Client: What surface of the target does the binder cover?

Consultant: On SecB, a bacterial protein-export chaperone, it covers a largely hydrophobic stretch of helix, a neighbouring strand and nearby loops. Every structure and outcome here is a computed prediction, untested by experiment.

Client: The target sequence is: MNNQPSHTQAEQPEFIIQRVYVKDLSLETPHSPQAFKEEWKPELNLQFTMDTAVIGTDEHEVVLKITVTATSNGKTLFLVEVKQSGLFTLKGFNDVQIHQVKNITCPTILFPYAREAVSDLVGRAGFPPLYLAPVNFEALYAQQMQEQKNKEGGQKENTSNSVTTP

The starting binder, with 76 residues, is: HSEEEEEEREMLEEMEEFLKFMIEIAEMAMAQLAEYIDENPHAPDIHHVAEMYANLQVEQVNLEEKLEEVEEALAQ

Computed backbone of the complex, before any changes:
């Protein structure tokens, strides 16, 4: 059952970037200064996660968390974690659209700030600055949605002759 | 014709709707960033704002290319 919109006025869709800020920064260099005696050939592990929160009417906090671990010969050269956040207004969208914007458009907006913070922290640790490659957040979202669908298995949608499990 | 063809058409239509929406959102964001750049050319974060704009522009181009492919498939 769909509720009709208010008869007073139709709402116009709004997407507003209200504020961009760092929520957390951390850096660890557990094997310095010995790490500087080795050739710079680290194995890098990058992890991206998104956390979101509703903080008011149509107001959303989106946090892009980037974790970078550099290892060499089984030793951690550095561990960097950045929580890059933004406050966004998303008004006049349905739940599916809000989810898409928060997981695709919002992290795309946040990434330049997070990328610089990672590079700055790695440089402050005394290592060559690390510049993160561009990230396709639409592709990451699609991959995450496919992985979620696989975990749910052959869930059946039974309202018509439609088949939902390929 | 077949149920398989109807399901594929429905999936393409959902993809078309998604792509159009994401393009619209990217455009709304880019407009805000362009206005900020125009009004604040000496802001300390102007480099970040320019990079945000460029990243959204790349996203928009990629989405538009996918949209063309989906629309061609629907026209067949």

The first design has phenylalanine in place of Ile25, which in the binder's first helix touches the target's Phe15, Phe93, Val101 and Thr105. A colleague expects poorer binding. Do the predictions agree?

Consultant: Yes, predicted binding is weaker. The ring keeps those partners and adds the target's Leu90, but probably fits this hydrophobic pocket less comfortably. The starting binder remains the incumbent, our best so far.

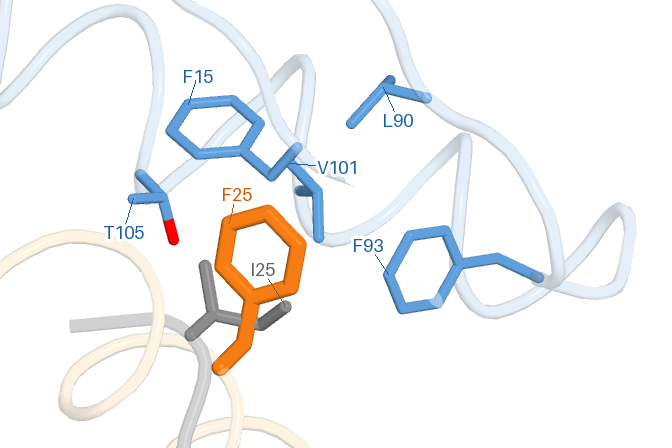
Phenylalanine in place of Ile25 near the target's Phe15, Leu90 and Phe93, with the old side chain gray, the new orange and target residues blue. These views use one predicted model apiece and draw its polar contacts as dashes; only those that persist from model to model count as bonds in the text.

Client: Is binding worse or better with leucine in place of Ile25, plus isoleucine in place of Glu51? That second-helix glutamate touches the target's Pro112 and forms a salt bridge with Arg115.

Consultant: Much worse, as predicted. Leu25 loses the target's Phe93, while Ile51 retains Pro112 but cannot form the salt bridge. Either loss could matter, and neither replacement stays.

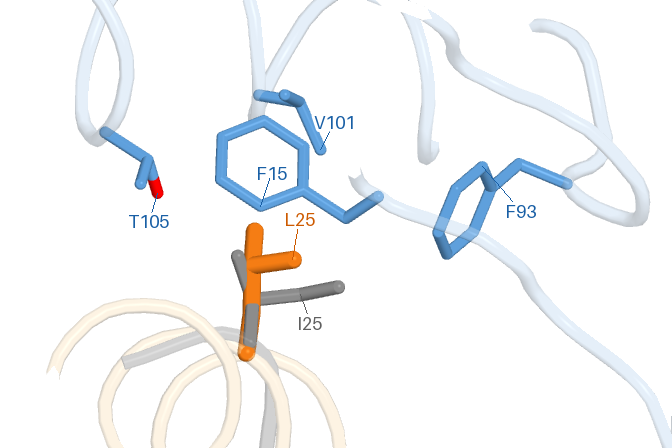
Leucine in place of Ile25, with the target's Phe15, Phe93, Val101 and Thr105.

Client: The binder's Phe21 rests against the target's Phe93, Gln97 and Val101. Does isoleucine in place of Phe21 reduce the hold?

Consultant: Yes, the modelled hold falls sharply. Isoleucine misses the target's Val101, and the binder's Gln32 loses a backbone hydrogen bond. The patch seems to need the ring's broad face.

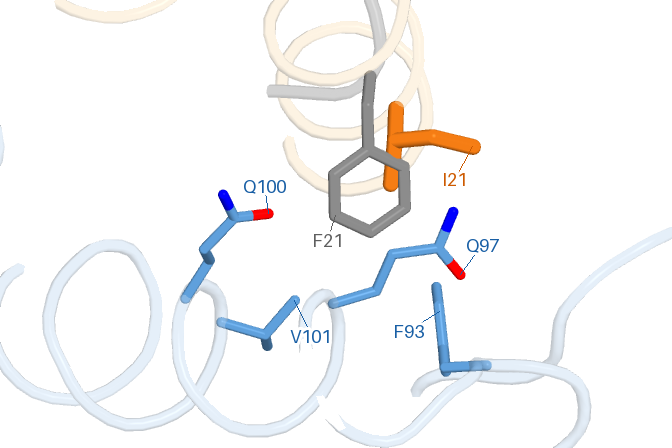
Isoleucine in place of Phe21, with the target's Phe93, Gln97 and Val101.

Client: Next come tyrosine in place of Phe18, which touches the target's Gln100, Ile104 and Glu138, and leucine in place of Glu59, which only grazes Ile104, Thr105 and Thr108. Is my colleague right to expect poorer binding?

Consultant: No, predicted binding is stronger, and this becomes the incumbent. Tyr18 leaves the target's Ile104 but keeps Gln100 and hydrogen bonds to Glu138, while Leu59 settles against Ile104. A hydroxyl suits a carboxylate, and leucine suits a greasy surface, though the credit cannot be divided.

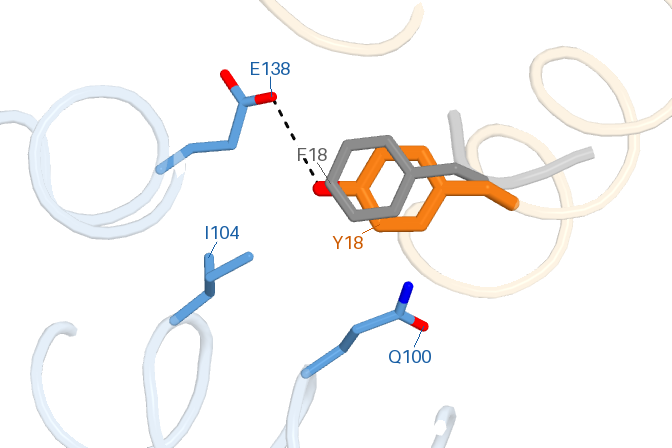
Tyrosine in place of Phe18, with the target's Gln100, Ile104 and Glu138.

Client: The binder's Met28 lies against the target's Phe15, on the strand. Is binding worse or better with glutamine in place of Met28?

Consultant: Better in the prediction, making this the new incumbent. The amide hydrogen bonds to the backbone of the target's Pro13 and Phe15, and the binder's Phe21 now reaches Pro13. Exposed backbone probably favors a polar partner over methionine.

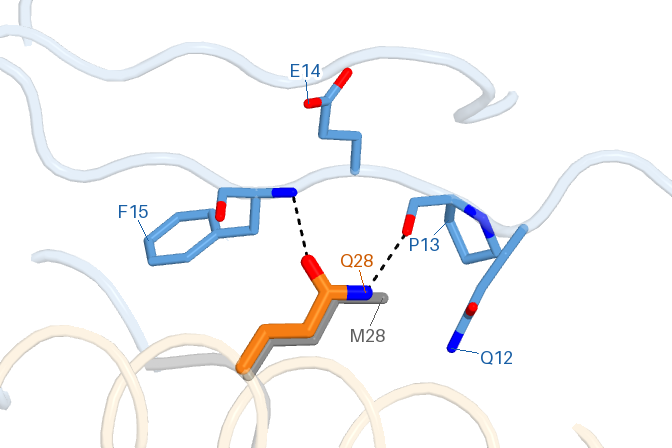
Glutamine in place of Met28, with the target's Pro13, Glu14 and Phe15.

Client: The binder's Met22 touches the target's Gln100, Val101 and Ile104, and its Leu59 touches Ile104 and Glu138. Does tyrosine in place of Met22, with valine in place of Leu59, loosen the hold?

Consultant: Yes, the computed hold is far weaker, so both are dropped. Tyr22 keeps only the target's Ile104, and Val59 merely brushes Glu138. The ring may be too bulky, the valine too short, or both.

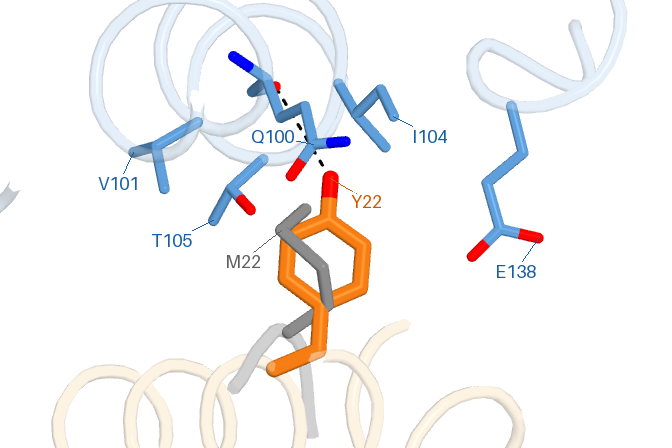
Tyrosine in place of Met22, with the target's Gln100, Val101 and Ile104.

Client: What about arginine in place of Gln28, which bonds to the target's backbone at Pro13 and Phe15? My colleague suspects it binds more poorly.

Consultant: The prediction agrees, so glutamine stays. Arginine bonds only to the target's Pro13, and the binder's Gln32 also loses its bond to Phe15. An amide both donates and accepts hydrogen bonds, which likely suits this backbone better than a long donor.

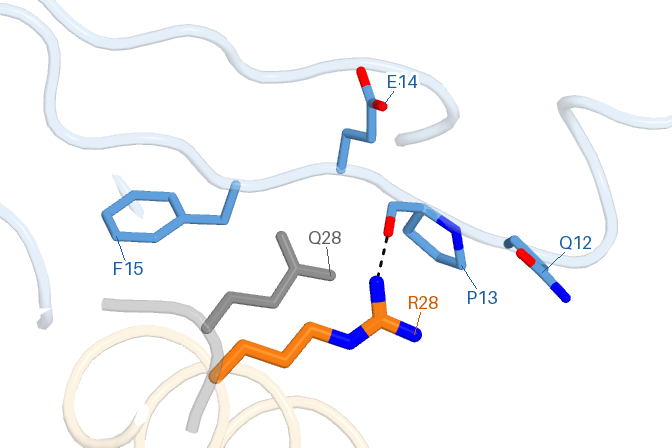
Arginine in place of Gln28, with the target's Pro13, Glu14 and Phe15.

Client: The binder's Glu24 has no lasting contact with the target. Is binding worse or better with tyrosine in place of Glu24?

Consultant: Neither; predicted binding is about the same, and the incumbent stands. Tyrosine leans on the target's Pro13 and hydrogen bonds to its backbone, but contacts at this exposed rim may be worth little.

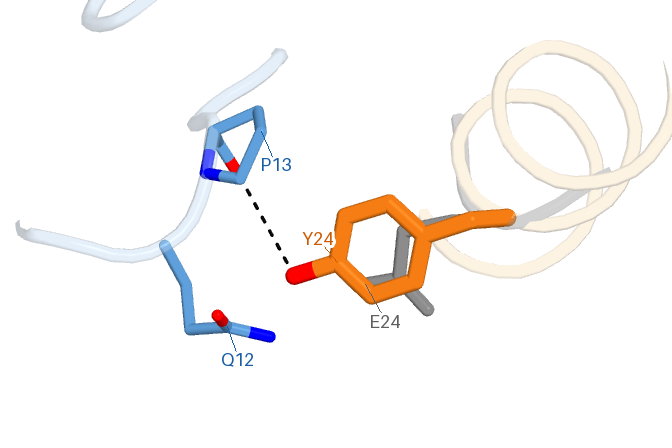
Tyrosine in place of Glu24, with the target's Gln12 and Pro13.

Client: Consider tryptophan in place of Phe21, now touching the target's Pro13, Phe93, Gln97 and Val101, together with tyrosine in place of Lys66, which forms a salt bridge with Glu138. Does the hold suffer?

Consultant: Yes, it is predicted to suffer badly, and neither is kept. Trp21 loses the target's Pro13, the binder's Met22 slips off Gln100 and Val101, and Tyr66 touches Glu138 without pairing charges. Crowding or the missing salt bridge could be responsible.

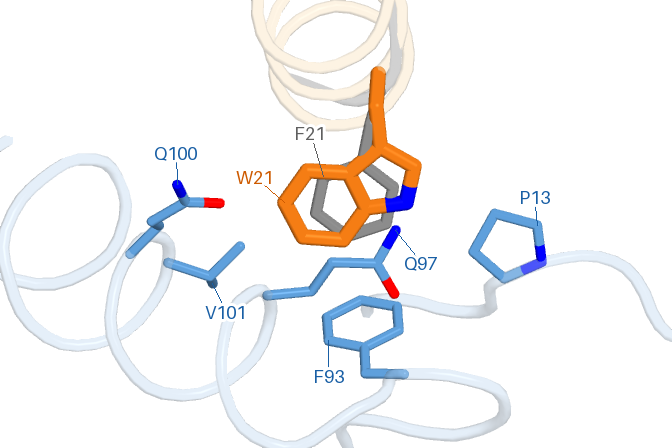
Tryptophan in place of Phe21, with the target's Pro13, Phe93, Gln97 and Val101.

Client: The binder's Gln32 touches the target's Ile16 and hydrogen bonds to the backbone of Phe15 and Ile17. Would asparagine in place of Gln32 bind more poorly, as my colleague thinks?

Consultant: Yes, modelled binding is weaker. Only the bond to the target's Ile17 survives. Asparagine offers the same amide on a shorter arm, apparently too short to span this part of the strand.

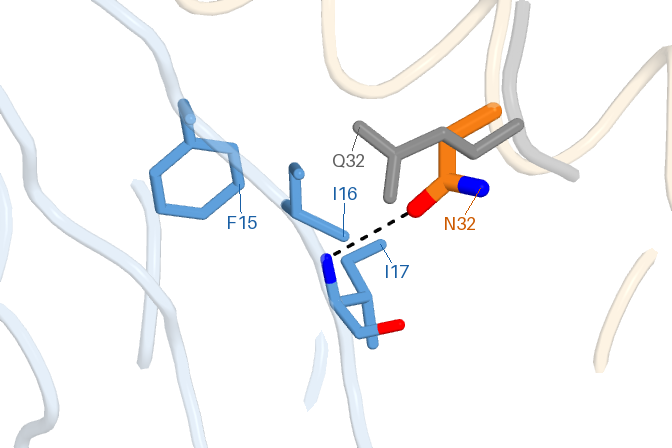
Asparagine in place of Gln32, with the target's Phe15, Ile16 and Ile17.

Client: Is binding worse or better with phenylalanine in place of Leu33 and leucine in place of His48? Leu33 touches the target's Ile17, and His48 lies against Tyr113 and Glu116.

Consultant: Neither; computed binding is comparable, so the incumbent stays. Both keep their partners, with Phe33 adding the target's Ile109 and Leu48 adding Pro112. These sites may tolerate hydrophobic alternatives, or a gain may mask a loss.

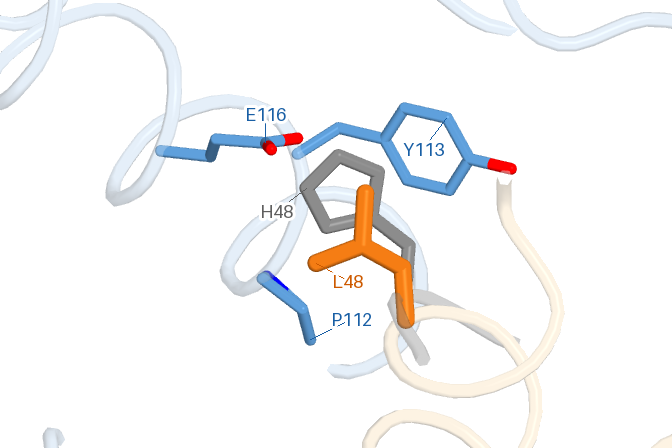
Leucine in place of His48, with the target's Pro112, Tyr113 and Glu116.

Client: Does leucine in place of Ile25, on its own, reduce the hold? The isoleucine currently touches the target's Pro13, Phe15, Phe93 and Val101.

Consultant: Yes, the predicted hold drops greatly. Leucine gains the target's Thr105 but loses Pro13 and Phe93, and the binder's Met22 loses Gln100 and Val101. Since leucine and isoleucine are isomers, the pocket seems to select for shape, favoring a branch close to the backbone.

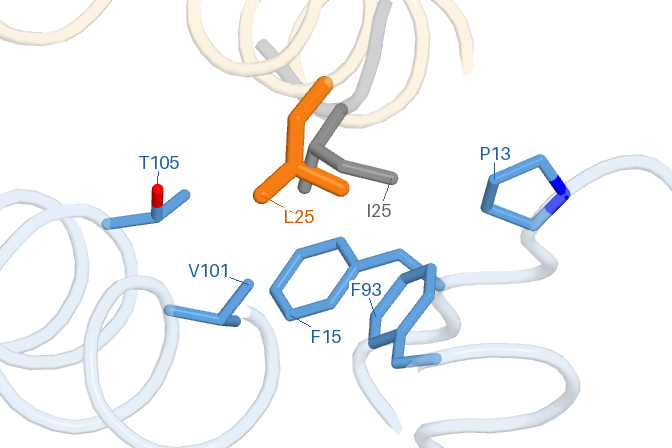
Leucine in place of Ile25, with the target's Pro13, Phe15, Phe93 and Val101.

Client: My colleague also expects poorer binding with leucine in place of Gln32, the residue bonded to the target's backbone at Phe15 and Ile17. Is that so?

Consultant: Yes, far poorer in the prediction. Leucine's side chain cannot hydrogen bond and hardly meets the strand. The binder's Phe21 and Leu33 also lose the target's Pro13 and Ile17 respectively, suggesting that glutamine anchors this whole edge.

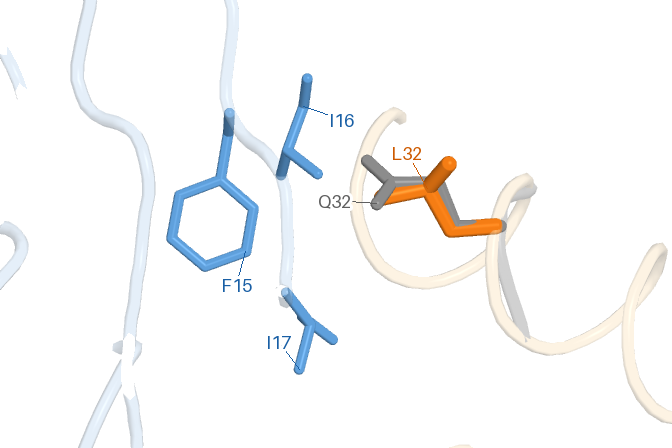
Leucine in place of Gln32 beside the target's Phe15, Ile16 and Ile17, with the old binder laid onto the new pose.

Client: Is binding worse or better with lysine in place of Leu33, which rests on the target's Ile17?

Consultant: Worse, by prediction, so leucine stays. Lysine still touches the target's Ile17, but the binder's Met52 loses Pro112. A charged, flexible chain is probably a poorer cover for this hydrophobic spot.

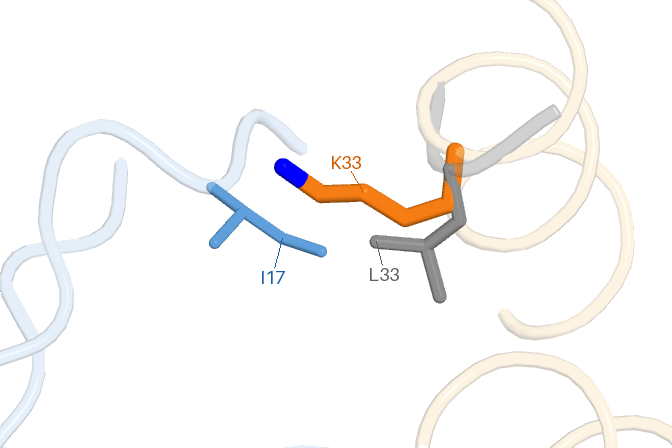
Lysine in place of Leu33, with the target's Ile17.

Client: In the binder's second helix, Met52 touches the target's Ile109, Pro112 and Tyr113. Does alanine in place of Met52 reduce the hold?

Consultant: No, the modelled hold becomes firmer, and this design is now the incumbent. Alanine touches only the target's Ile109, while the binder's His48 gains Pro112. A small, helix-favoring residue may let the surfaces settle together more easily.

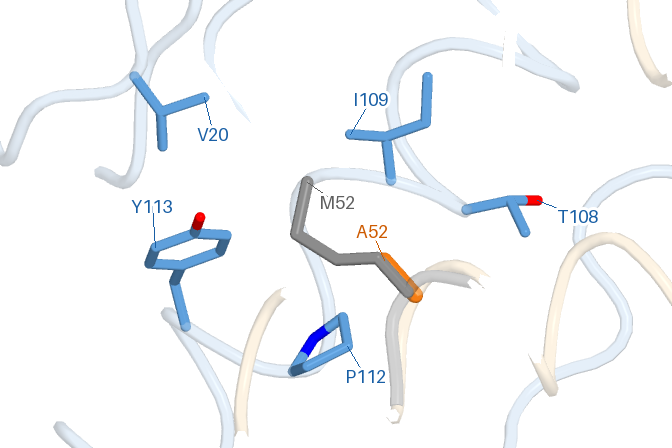
Alanine in place of Met52, with the target's Ile109, Pro112 and Tyr113.

Client: Then take arginine in place of Ala52, whose partner is the target's Ile109. Is my colleague right that it binds more poorly?

Consultant: Yes, predicted binding is much weaker. Arginine reaches the target's Val20, Ile109, Pro112 and Tyr113, even hydrogen bonding to the tyrosine. However, the binder's Asp45 stops packing against Tyr113, and its His48 leaves Pro112. Bulk and charge in this mostly nonpolar space likely cost more than the new contacts return.

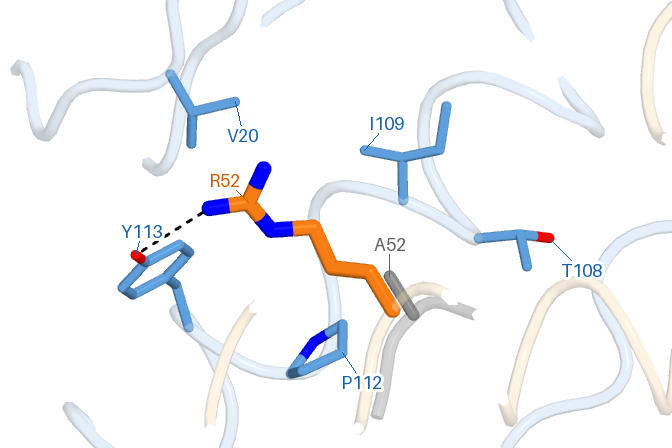
Arginine in place of Ala52, with the target's Val20, Ile109, Pro112 and Tyr113.

Client: Is binding worse or better with isoleucine in place of Met22, which touches the target's Gln100, Val101 and Ile104?

Consultant: Neither; it is predicted to be similar, and methionine stays. Isoleucine keeps only the target's Ile104, but the binder's Tyr18 gains packing with Ile104 and Glu138, and its Ile25 with Thr105, perhaps compensating.

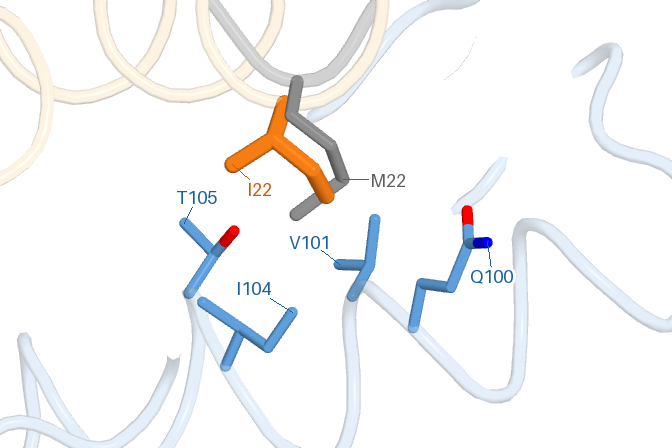
Isoleucine in place of Met22, with the target's Gln100, Val101 and Ile104.

Client: The binder's His47 makes no consistent contact with the target. Does tyrosine in place of His47 reduce the hold?

Consultant: No, the computed hold is essentially unaffected, and the incumbent stands. Tyrosine finds no steady partner either, so the position probably matters little, although the binder's His48 loses a hydrogen bond to the target's Glu116.

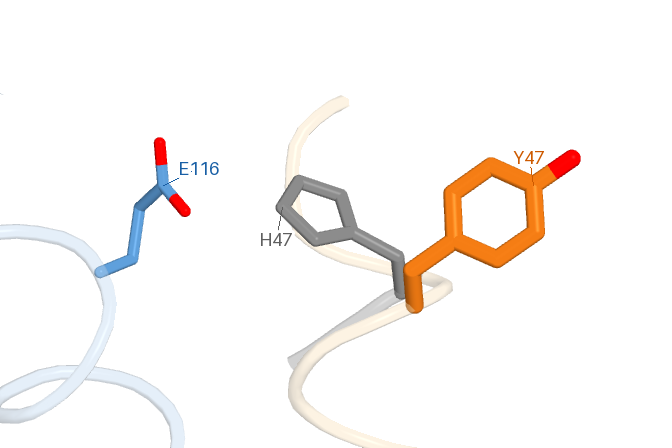
Tyrosine in place of His47, with the target's Glu116.

Client: Which design is best overall?

Consultant: The one carrying tyrosine in place of Phe18, glutamine in place of Met28, alanine in place of Met52 and leucine in place of Glu59. It is predicted to bind far better than the starting binder, with a confidently modelled interface.

Its sequence is: HSEEEEEEREMLEEMEEYLKFMIEIAEQAMAQLAEYIDENPHAPDIHHVAEAYANLQVLQVNLEEKLEEVEEALAQ

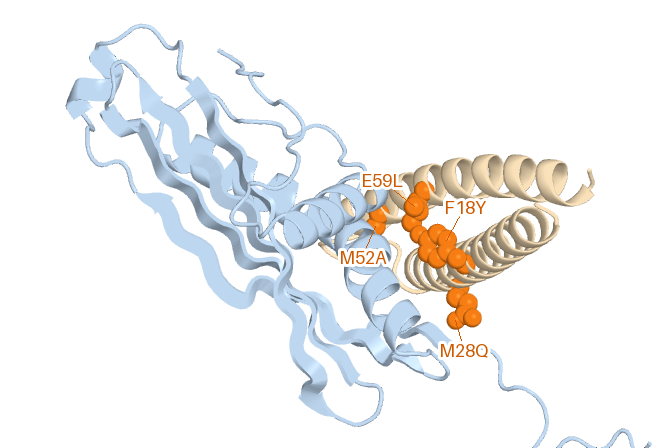
The whole final complex, with the target pale blue, the binder pale orange and side chains that differ from the start as orange spheres.

Client: What does this target want from a binder?

Consultant: The predictions favor a closely fitted hydrophobic centre, with the binder's Phe21 and Ile25 against the target's Phe93 and Val101, and methionine or isoleucine at binder position 22. Along the target's backbone from Pro13 to Ile17, they favor glutamines at binder positions 28 and 32, with a hydrophobic residue at 33. Binder position 52 does best small, and Tyr18 and Leu59 help as a pair near the target's Glu138 and Ile104. The binder's Glu51 and Lys66 keep salt bridges to the target's Arg115 and Glu138, though their separate value is unresolved.

The predictions argue against reshaping the side chains at binder positions 21 and 25, shortening or removing the amide at 32, and putting long, positively charged residues at 28, 33 or 52. Extra contacts alone are not enough, since the modelled gains appear to come from matching the target's shape and chemistry.